The surface our binder covers is made of a few strands, the helices beside them and the loops in between, with many arginines and lysines among a scattering of hydrophobic side chains. It belongs to the protein with UniProt accession Q0ATU2.

Here is the target: MLDKKARIRTSREYRNVFEKGKRLSGRFLIIYYVENALDNNRFGFITNKKIGMAVIRNRIKRQLRAIVREYQGQVKNKHDIVLVARAGIGKSSFEGMEKDYIAIMKKAGLFARNANKID

We start from this antibody Fv: VH: QVQLVQSGAEVKKPGASVKVSCKASGYTFTSWDINWVRQATGQGLEWMGWMNPYSGNTGYAQKFQGRVTMTRNTSISTAYMELSSLRSEDTAVYYCARDLSYYETSYFDYWGQGTTVTVSS VL: QSVLTQPPSVSAAPGQKVTISCSGSSSNIGDNYVSWYQQLPGTAPKLLIYDNDKRPSGIPDRFSGSKSGTSATLGITGLQTGDEADYYCGTWDSSLSAEYVFGGGTKLTVL

The predicted pose of the binder on its target:
Amino acid sequence: MLDKKARIRTSREYRNVFEKGKRLSGRFLIIYYVENALDNNRFGFITNKKIGMAVIRNRIKRQLRAIVREYQGQVKNKHDIVLVARAGIGKSSFEGMEKDYIAIMKKAGLFARNANKID
Amino acid sequence: QVQLVQSGAEVKKPGASVKVSCKASGYTFTSWDINWVRQATGQGLEWMGWMNPYSGNTGYAQKFQGRVTMTRNTSISTAYMELSSLRSEDTAVYYCARDLSYYETSYFDYWGQGTTVTVSS
Amino acid sequence: QSVLTQPPSVSAAPGQKVTISCSGSSSNIGDNYVSWYQQLPGTAPKLLIYDNDKRPSGIPDRFSGSKSGTSATLGITGLQTGDEADYYCGTWDSSLSAEYVFGGGTKLTVL
Repeated sequence: MLDKKARIRTSREYRNVFEKGKRLSGRFLIIYYVENALDNNRFGFITNKKIGMAVIRNRIKRQLRAIVREYQGQVKNKHDIVLVARAGIGKSSFEGMEKDYIAIMKKAGLFARNANKID
Repeated sequence: QVQLVQSGAEVKKPGASVKVSCKASGYTFTSWDINWVRQATGQGLEWMGWMNPYSGNTGYAQKFQGRVTMTRNTSISTAYMELSSLRSEDTAVYYCARDLSYYETSYFDYWGQGTTVTVSS
Repeated sequence: QSVLTQPPSVSAAPGQKVTISCSGSSSNIGDNYVSWYQQLPGTAPKLLIYDNDKRPSGIPDRFSGSKSGTSATLGITGLQTGDEADYYCGTWDSSLSAEYVFGGGTKLTVL
């Protein structure tokens, strides 16, 4: 479960990421991300009714939280990151969502790199 | 055809260091973490840490923090584990094993053959 | 003492079924996927079950896994003498600075 301080909580915080952040699209997910002034990362999750009924949207949101929690220790600090579920995500598996998340996060350069250990 | 091939057996004295290598083939080396697991004779498996070959980042078990260093050379698809200040209790078989760096981090699907390290006076 | 608790040994006759338990906590088995490993005598461990209940290619369907709450179970049916091995459960544990933990291992004897 994500720590309380690692959550984007307010409309203002979400709007900041959407307005000032970078955007990358994957197969099932879109991420928006921006540097923050904190010592930690914060994550937000958006599902809309195009995905399906509320039960399906809540399941997807829980699955995305589990994925983010699994890899949060590998994410570069000081970022606000919003995951937006695309309409086709309801037909994906947990593993499909997870692979998509990892691919997007790599492409965004958000997984931690040791700046002094580049091969 | 994924393979992890480890360096040969080592005999060391107490206080020395050992560096075990693990050469990967048959897959994209930088897409999979390398973990190190050891097993003393007649004992269970003991996880030592992970190393991400893409970034070079590591996570060590608390027990080994300060004595273990995990590194890699991506140009030859090789991971290394160095354990310092060796004691007789470090006598074990040392395995490298891969997991998916950014996916299901709960399992190790391919293992090296193991490297026996013997620490004796 | 292992963070994940397994019985030290189990035994059964050829053709029979055994189960091997793995007991943990909410910070490990409860929140994370469980894997099982088989270690035949003198060999490296081999992945047997991943993601609680999935088999890698080449593992026969007489091996099964399940998870309920903070416990996981490995099931082996149609026991063969070649199944005589040590079996380990494993998972991540977030209460130990995100360390991977193994169970203490279970020796299976086929009598």

Numbering runs sequentially along each chain, not by an antibody scheme. Every complex here is a computed model, and every outcome is a prediction rather than a measurement. Each set of mutations is made on the best design so far, which I call the working design. At first that is the starting antibody, which cannot be placed reliably on the target.

Design 1 makes heavy-chain D99E in CDR-H3, where the aspartate has no contacts we can trust. The predicted effect is neutral for binding. A slightly longer acid leaves the placement just as uncertain, so we keep the starting antibody.

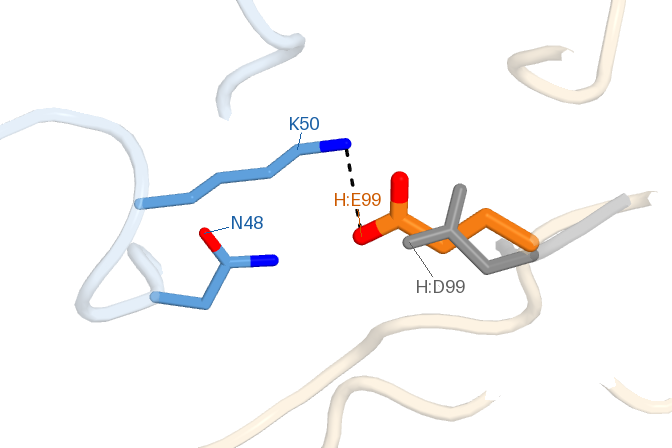
Heavy-chain D99E, with the old binder laid onto the new pose, shows the old side chain in gray, the new in orange, and target Asn48 and Lys50 in blue. Dashes in these pictures mark polar contacts in a single prediction; some don't hold up in repeat predictions, and the text doesn't count them.

Design 2 pairs heavy-chain W32Y in CDR-H1 with light-chain A98D in CDR-L3, again positions without dependable contacts. This mutant should bind just as poorly as the working design. A smaller ring and an added acid yield no settled complex, and we keep neither.

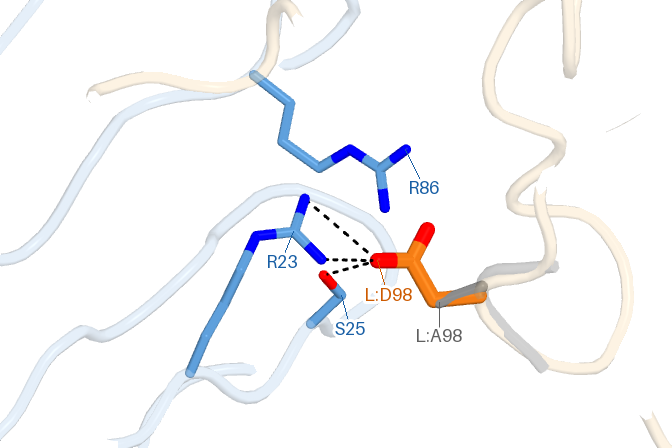
Light-chain A98D appears with target Arg23, Ser25 and Arg86, the old binder overlaid on the new pose.

Design 3 is heavy-chain W32Y/N57E, the second mutation lying in CDR-H2. Neither old residue has an assignable partner. The prediction marks this pair as strongly affinity-enhancing. Heavy-chain Tyr32 now rests against the target's Arg23, while the glutamate meets target Gly88 and forms a salt bridge with Lys91. An acid plausibly suits this basic edge, although the two mutations are not separated here. This becomes the working design.

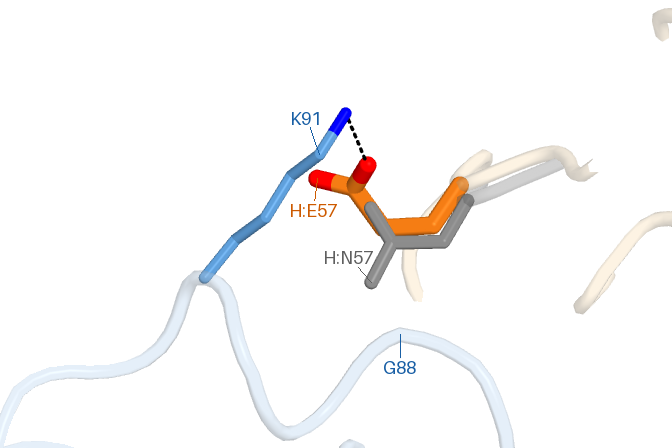
Heavy-chain N57E appears with target Gly88 and Lys91, the old binder overlaid on the new pose.

Design 4, heavy-chain E57N/L100T, replaces that bridging glutamate and a CDR-H3 leucine that grazes the target's Arg23 and Tyr32. Predicted binding deteriorates sharply. The antibody no longer has a trustworthy placement, perhaps because the bridge is gone, though the threonine may contribute. We discard both.

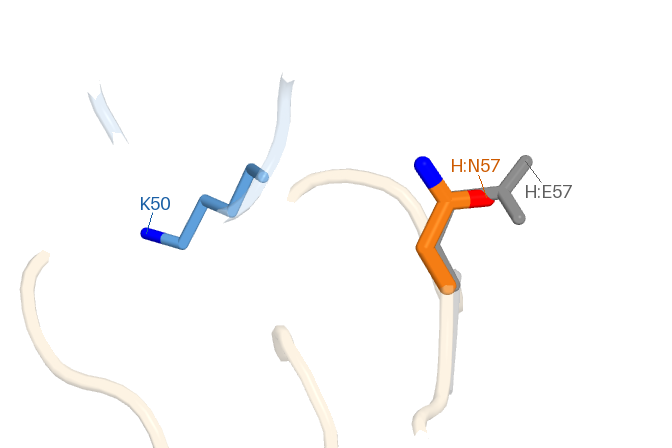
Heavy-chain E57N appears with target Lys50, the old binder overlaid on the new pose.

Design 5, heavy-chain E57N/S101A, changes the same glutamate and a CDR-H3 serine that has a backbone hydrogen bond with the target's Tyr32. The computed result is a large loss relative to the working design, which stays. Again there is no reliable complex. The shared asparagine is the natural suspect, but each time it comes with a second mutation.

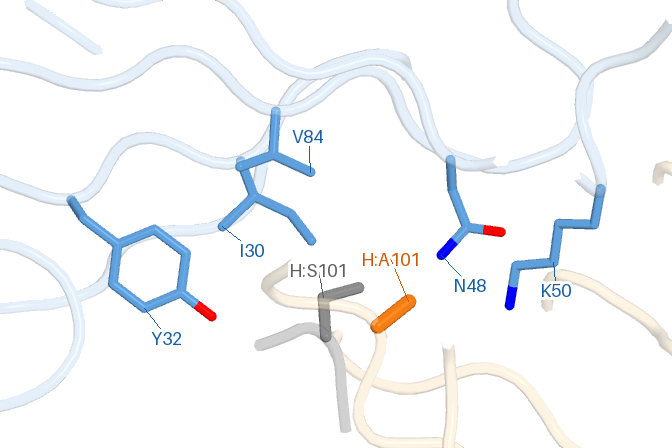
Heavy-chain S101A is shown among target Ile30, Tyr32, Asn48, Lys50 and Val84.

Design 6 is heavy-chain S31G/E57Y/L100Y/E104Q. Beforehand, the CDR-H1 serine has backbone hydrogen bonds with target Arg23 and Ser25, and heavy-chain Glu57 bridges to target Lys91. The leucine skims target Arg23 and Tyr32, and heavy-chain Glu104, in CDR-H3, skims target Ile46, Asn48 and Lys49. The model suggests that affinity ends up higher than before, so all four go forward.

Heavy-chain Tyr57 lies against target Phe28, Gly88 and Lys91, so packing may substitute for the salt bridge. The glutamine settles on target Ile46, the glycine keeps only the Arg23 bond, and heavy-chain Tyr100 remains in light contact. Elsewhere, heavy-chain Tyr102 reaches target Arg15, while heavy-chain Asn52 loses its hydrogen bond to target Arg86. Better packing overall may explain the gain, but no single mutation can claim it.

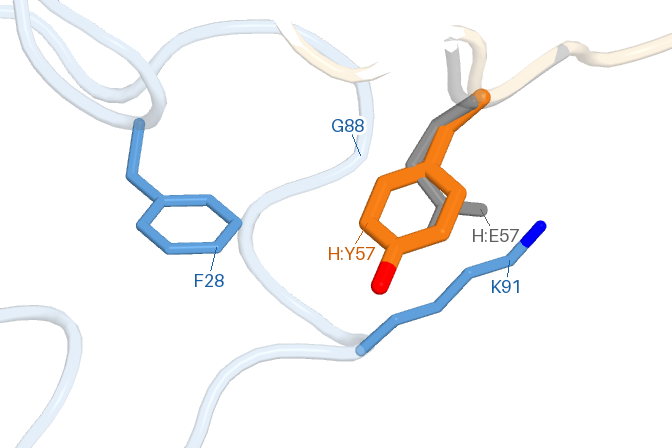
Heavy-chain E57Y is shown with target Phe28, Gly88 and Lys91.

Design 7 is light-chain K54R/S94D. The CDR-L2 lysine sits near the like charge of target Arg15, and the CDR-L3 serine leans on target Lys49. The predicted effect is neutral. The arginine bridges to target Glu19 but stays near Arg15, and the aspartate bridges to target Lys49 and Arg57. The contacts do not explain why these bridges bring no gain. The working design stands.

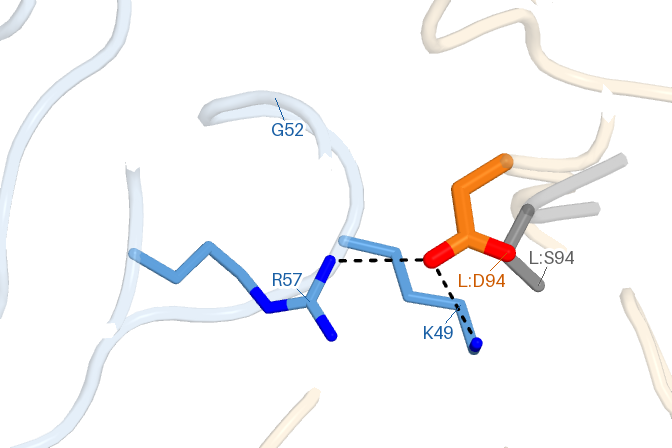
Light-chain S94D is shown with target Lys49, Gly52 and Arg57.

Design 8, heavy-chain Q104E/Y110V, alters the glutamine resting on target Ile46 and a CDR-H3 tyrosine with no lasting target contact. This mutant is expected to bind much as the working design does. The glutamate only brushes target Ile46 and Asn48, and the valine finds no partner. Heavy-chain Thr105 gains a backbone hydrogen bond with target Asn48, possibly offsetting the looser packing. Neither mutation is kept.

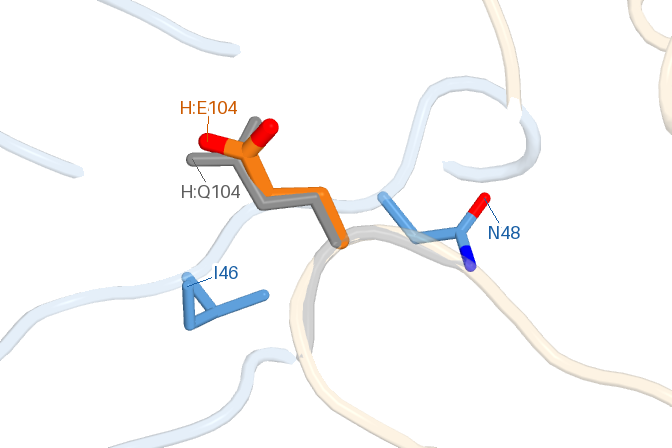
Heavy-chain Q104E is shown with target Ile46 and Asn48.

Design 9 combines heavy-chain Q104E, at the same Ile46 contact, with light-chain D31T, whose CDR-L1 aspartate bridges to target Lys49. The prediction labels the pair affinity-neutral. The glutamate again makes only glancing contact, while the threonine hydrogen-bonds to Lys49, which may compensate for the lost charge pair. We leave both behind.

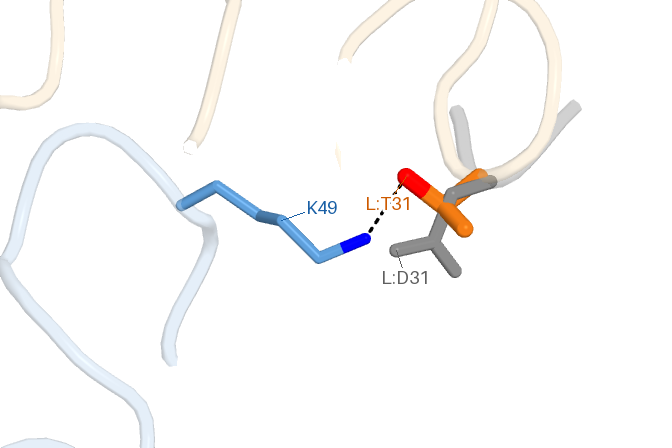
Light-chain D31T is shown with target Lys49.

Design 10 joins heavy-chain Y57E to light-chain L96P. The tyrosine covers target Phe28, Gly88 and Lys91, while the CDR-L3 leucine has no regular partner. Modelled binding remains comparable. The glutamate restores the Lys91 bridge, the proline stays unengaged, and light-chain Asn32 slips off target Lys49. Aromatic packing and charge pairing seem roughly interchangeable at heavy-chain position 57. The working design is unchanged.

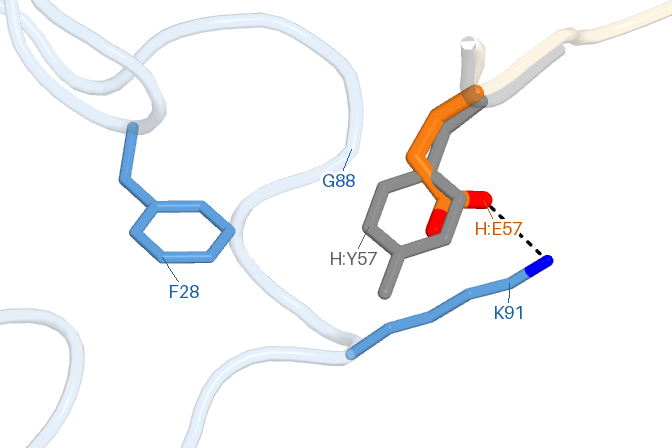
Heavy-chain Y57E is shown with target Phe28, Gly88 and Lys91.

Design 11 is heavy-chain S55A/Y57E/S101D. Along with that same tyrosine, it changes a CDR-H2 serine lying on target Arg27 and the serine with a backbone bond to target Tyr32. The computed result is a slight gain over the working design.

The aspartate keeps the backbone bond, fits against target Ile30 and Val84, hydrogen-bonds to Asn48 and bridges to Lys50. The alanine stays on target Arg27, which the glutamate now pairs with. Heavy-chain Trp50 reaches target Gly88, and heavy-chain Asn52 regains its bond to target Arg86. Putting an acid beside Lys50 is a plausible reason, though not an isolated one. We adopt all three.

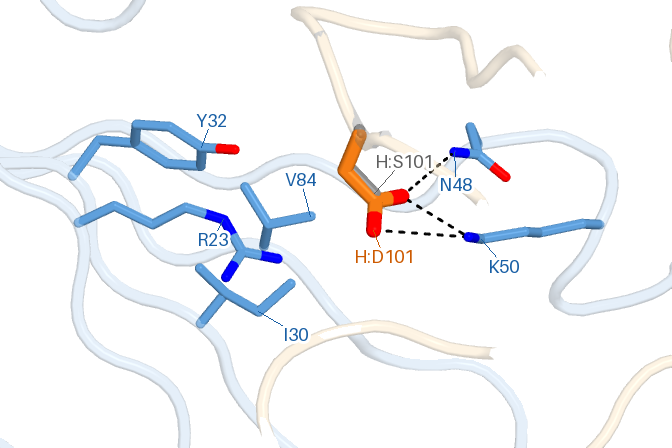
Heavy-chain S101D is shown among target Arg23, Ile30, Tyr32, Asn48, Lys50 and Val84.

Design 12 makes heavy-chain G31S alone, where the glycine has a backbone hydrogen bond with target Arg23. The model leaves affinity about where it was. Serine makes the same bond, and heavy-chain Asn52 moves against target Arg86. A backbone contact probably cares little which small residue supplies it. Glycine stays.

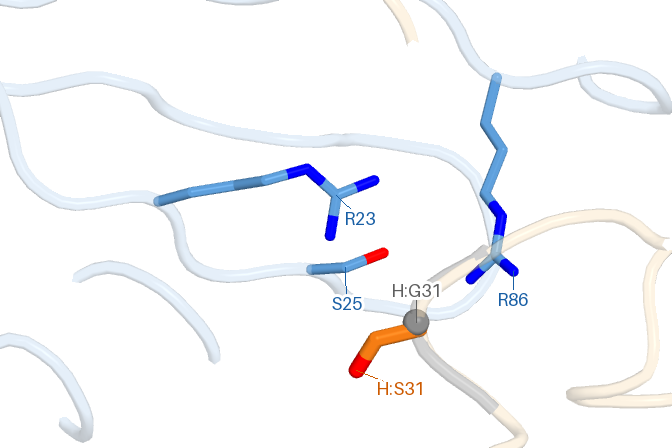
Heavy-chain G31S is shown with target Arg23, Ser25 and Arg86.

Design 13 is heavy-chain A55S/D101S/Q104E. The alanine touches target Arg27, the aspartate engages target Ile30, Tyr32, Asn48, Lys50 and Val84, and the glutamine by now only grazes target Ile46 and Asn48. The predicted effect is strongly unfavorable, and we keep the working design.

Contacts at heavy-chain positions 55 and 104 hardly change, but the serine at 101 is left with faint touches and no salt bridge or hydrogen bonds. Heavy-chain Glu57 switches from target Arg27 to Lys91, and heavy-chain Tyr102 leaves target Arg15. Since Q104E is tolerated in earlier designs, losing the aspartate is the likeliest cause, though that remains an inference.

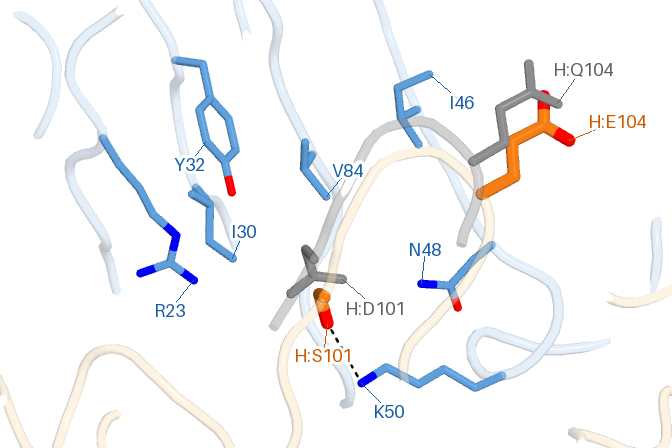
Heavy-chain D101S/Q104E is shown with target Ile30, Tyr32, Ile46, Asn48, Lys50 and Val84.

Design 14 pairs heavy-chain M51I, at a CDR-H2 position without persistent contact, with light-chain K54R, near target Arg15. This mutant is predicted to bind about as the working design does. The isoleucine finds no partner, and the arginine again bridges to target Glu19, perhaps offset by continuing repulsion from Arg15. The heavy chain gains contacts with target Arg23 and Ser25, but its Trp50 leaves target Gly88. We keep neither mutation.

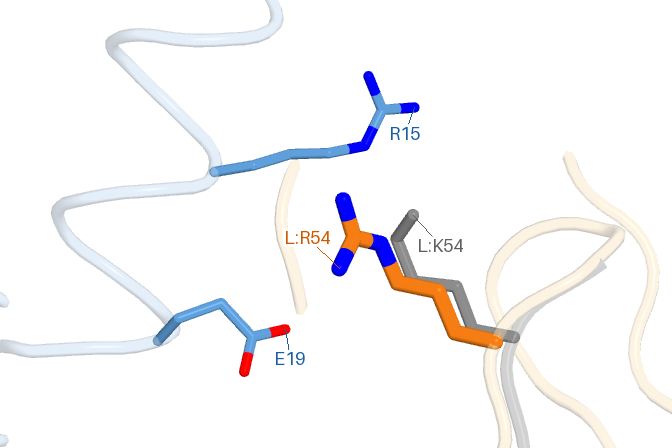
Light-chain K54R is shown with target Arg15 and Glu19.

Design 15 combines heavy-chain Y110V, at the unengaged tyrosine, with light-chain K54R, beside target Arg15. The computed verdict is affinity-neutral. The bridge to target Glu19 returns, heavy-chain Gly31 gains a backbone bond with target Ser25, and heavy-chain Trp50 loses target Gly88. The valine remains idle, and these small shifts may simply cancel. Nothing goes forward.

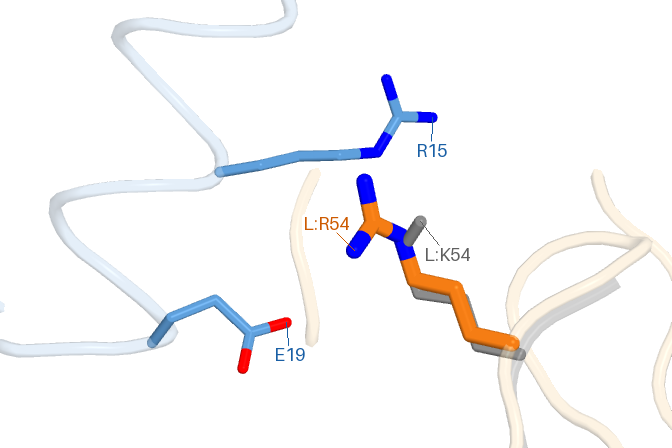
Target Arg15 and Glu19 are drawn beside light-chain K54R.

Design 16 makes heavy-chain T58S and light-chain S94D. The CDR-H2 threonine just reaches target Lys91, and the serine rests on target Lys49. Predicted binding improves slightly, and we adopt both.

The new serine has a backbone hydrogen bond with Lys91, and the aspartate bridges to target Lys49 and Arg57. The heavy chain adds packing against target Phe28 and Arg86 and a backbone bond with Ser25, but gives up a hydrogen bond to Arg86 and the Arg27 bridge. Light-chain Asp31 also loses a backbone bond with target Lys49. Charge pairing may help, but S94D brings no gain in design 7, so it cannot take the credit alone.

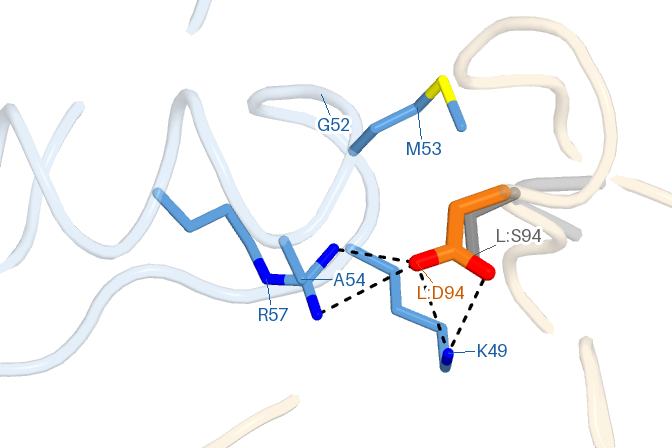
Light-chain S94D is shown with target Lys49, Gly52, Met53, Ala54 and Arg57.

Design 17 is heavy-chain P53Q, at a CDR-H2 proline that brushes target Arg86. The model suggests that this leaves affinity lower than before. The glutamine touches Arg86 just as lightly, but heavy-chain Asn52, Glu57 and Tyr102 lose their packing against target Arg86, Phe28 and Arg15, respectively. New contacts with target Lys50, Arg23 and Ser11 apparently do not compensate. The proline may hold the loop in shape, and we retain it.

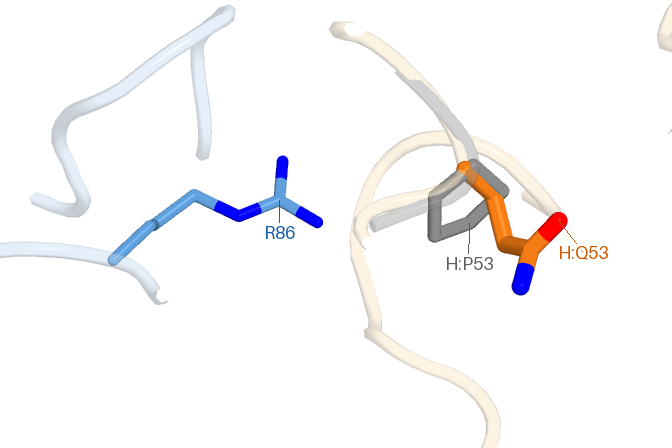
Heavy-chain P53Q is shown with target Arg86.

Design 18, heavy-chain Y32E/Y54Q, replaces the tyrosine on target Arg23 and a CDR-H2 tyrosine lying over target Gly26 and Arg27. The computed result is parity with the working design. The glutamate bridges to Arg23, and the glutamine keeps its predecessor's partners. Heavy-chain Asp33 and Tyr100 gain contacts with target Lys50 and Arg23, while other contacts with target Arg23, Phe28 and Val84 lapse. It looks like an even trade, and we do not take it.

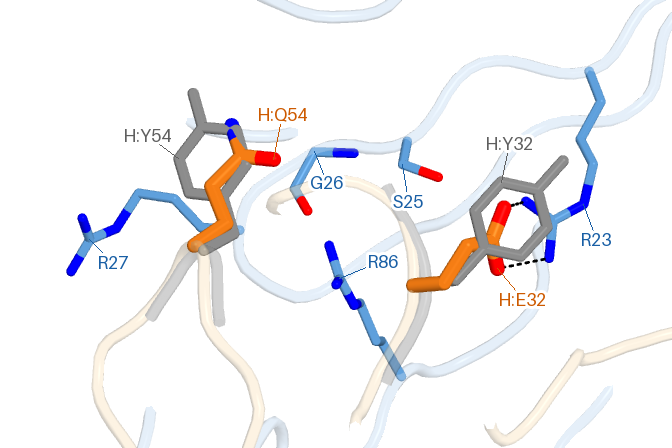
Heavy-chain Y32E/Y54Q is shown with target Arg23, Ser25, Gly26, Arg27 and Arg86.

The best overall is therefore design 16, carrying heavy-chain S31G/W32Y/S55A/N57E/T58S/L100Y/S101D/E104Q and light-chain S94D. Its interface is modelled with confidence, and it is predicted to bind far better than the starting antibody.

Here is its sequence: VH: QVQLVQSGAEVKKPGASVKVSCKASGYTFTGYDINWVRQATGQGLEWMGWMNPYAGESGYAQKFQGRVTMTRNTSISTAYMELSSLRSEDTAVYYCARDYDYYQTSYFDYWGQGTTVTVSS VL: QSVLTQPPSVSAAPGQKVTISCSGSSSNIGDNYVSWYQQLPGTAPKLLIYDNDKRPSGIPDRFSGSKSGTSATLGITGLQTGDEADYYCGTWDDSLSAEYVFGGGTKLTVL

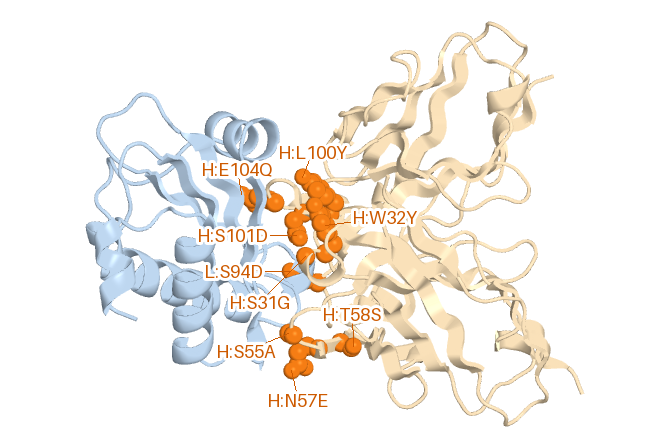
The whole final complex shows the target in pale blue, the binder in pale orange, and side chains that differ from the start as orange spheres.

So what does this target want? The predictions favor acids facing its basic residues: heavy-chain Asp99 and Asp101 at target Lys50, heavy-chain Asp33 at target Arg86, light-chain Asp31 and Asp94 at target Lys49, and light-chain Asp51 at target Arg15. Aromatic residues, left unvaried here, supply much of the modelled packing. Heavy-chain Tyr102 and Tyr103 cover the target helix around Arg15, heavy-chain Trp50 meets target Ala87 and Gly88, and light-chain Trp92 lies on target Lys49 and Lys50.

Among the heavy-chain positions varied, the predictions favor aspartate at 101, proline at 53, and glutamate or tyrosine at 57, both long enough to reach target Lys91. They accept glycine or serine at 31, and tyrosine or glutamate at 32. They argue against asparagine at 57, glutamine at 53, and trading the aspartate at 101 for serine. And they warn against counting on every new salt bridge, since even on this highly charged surface several leave predicted affinity unchanged.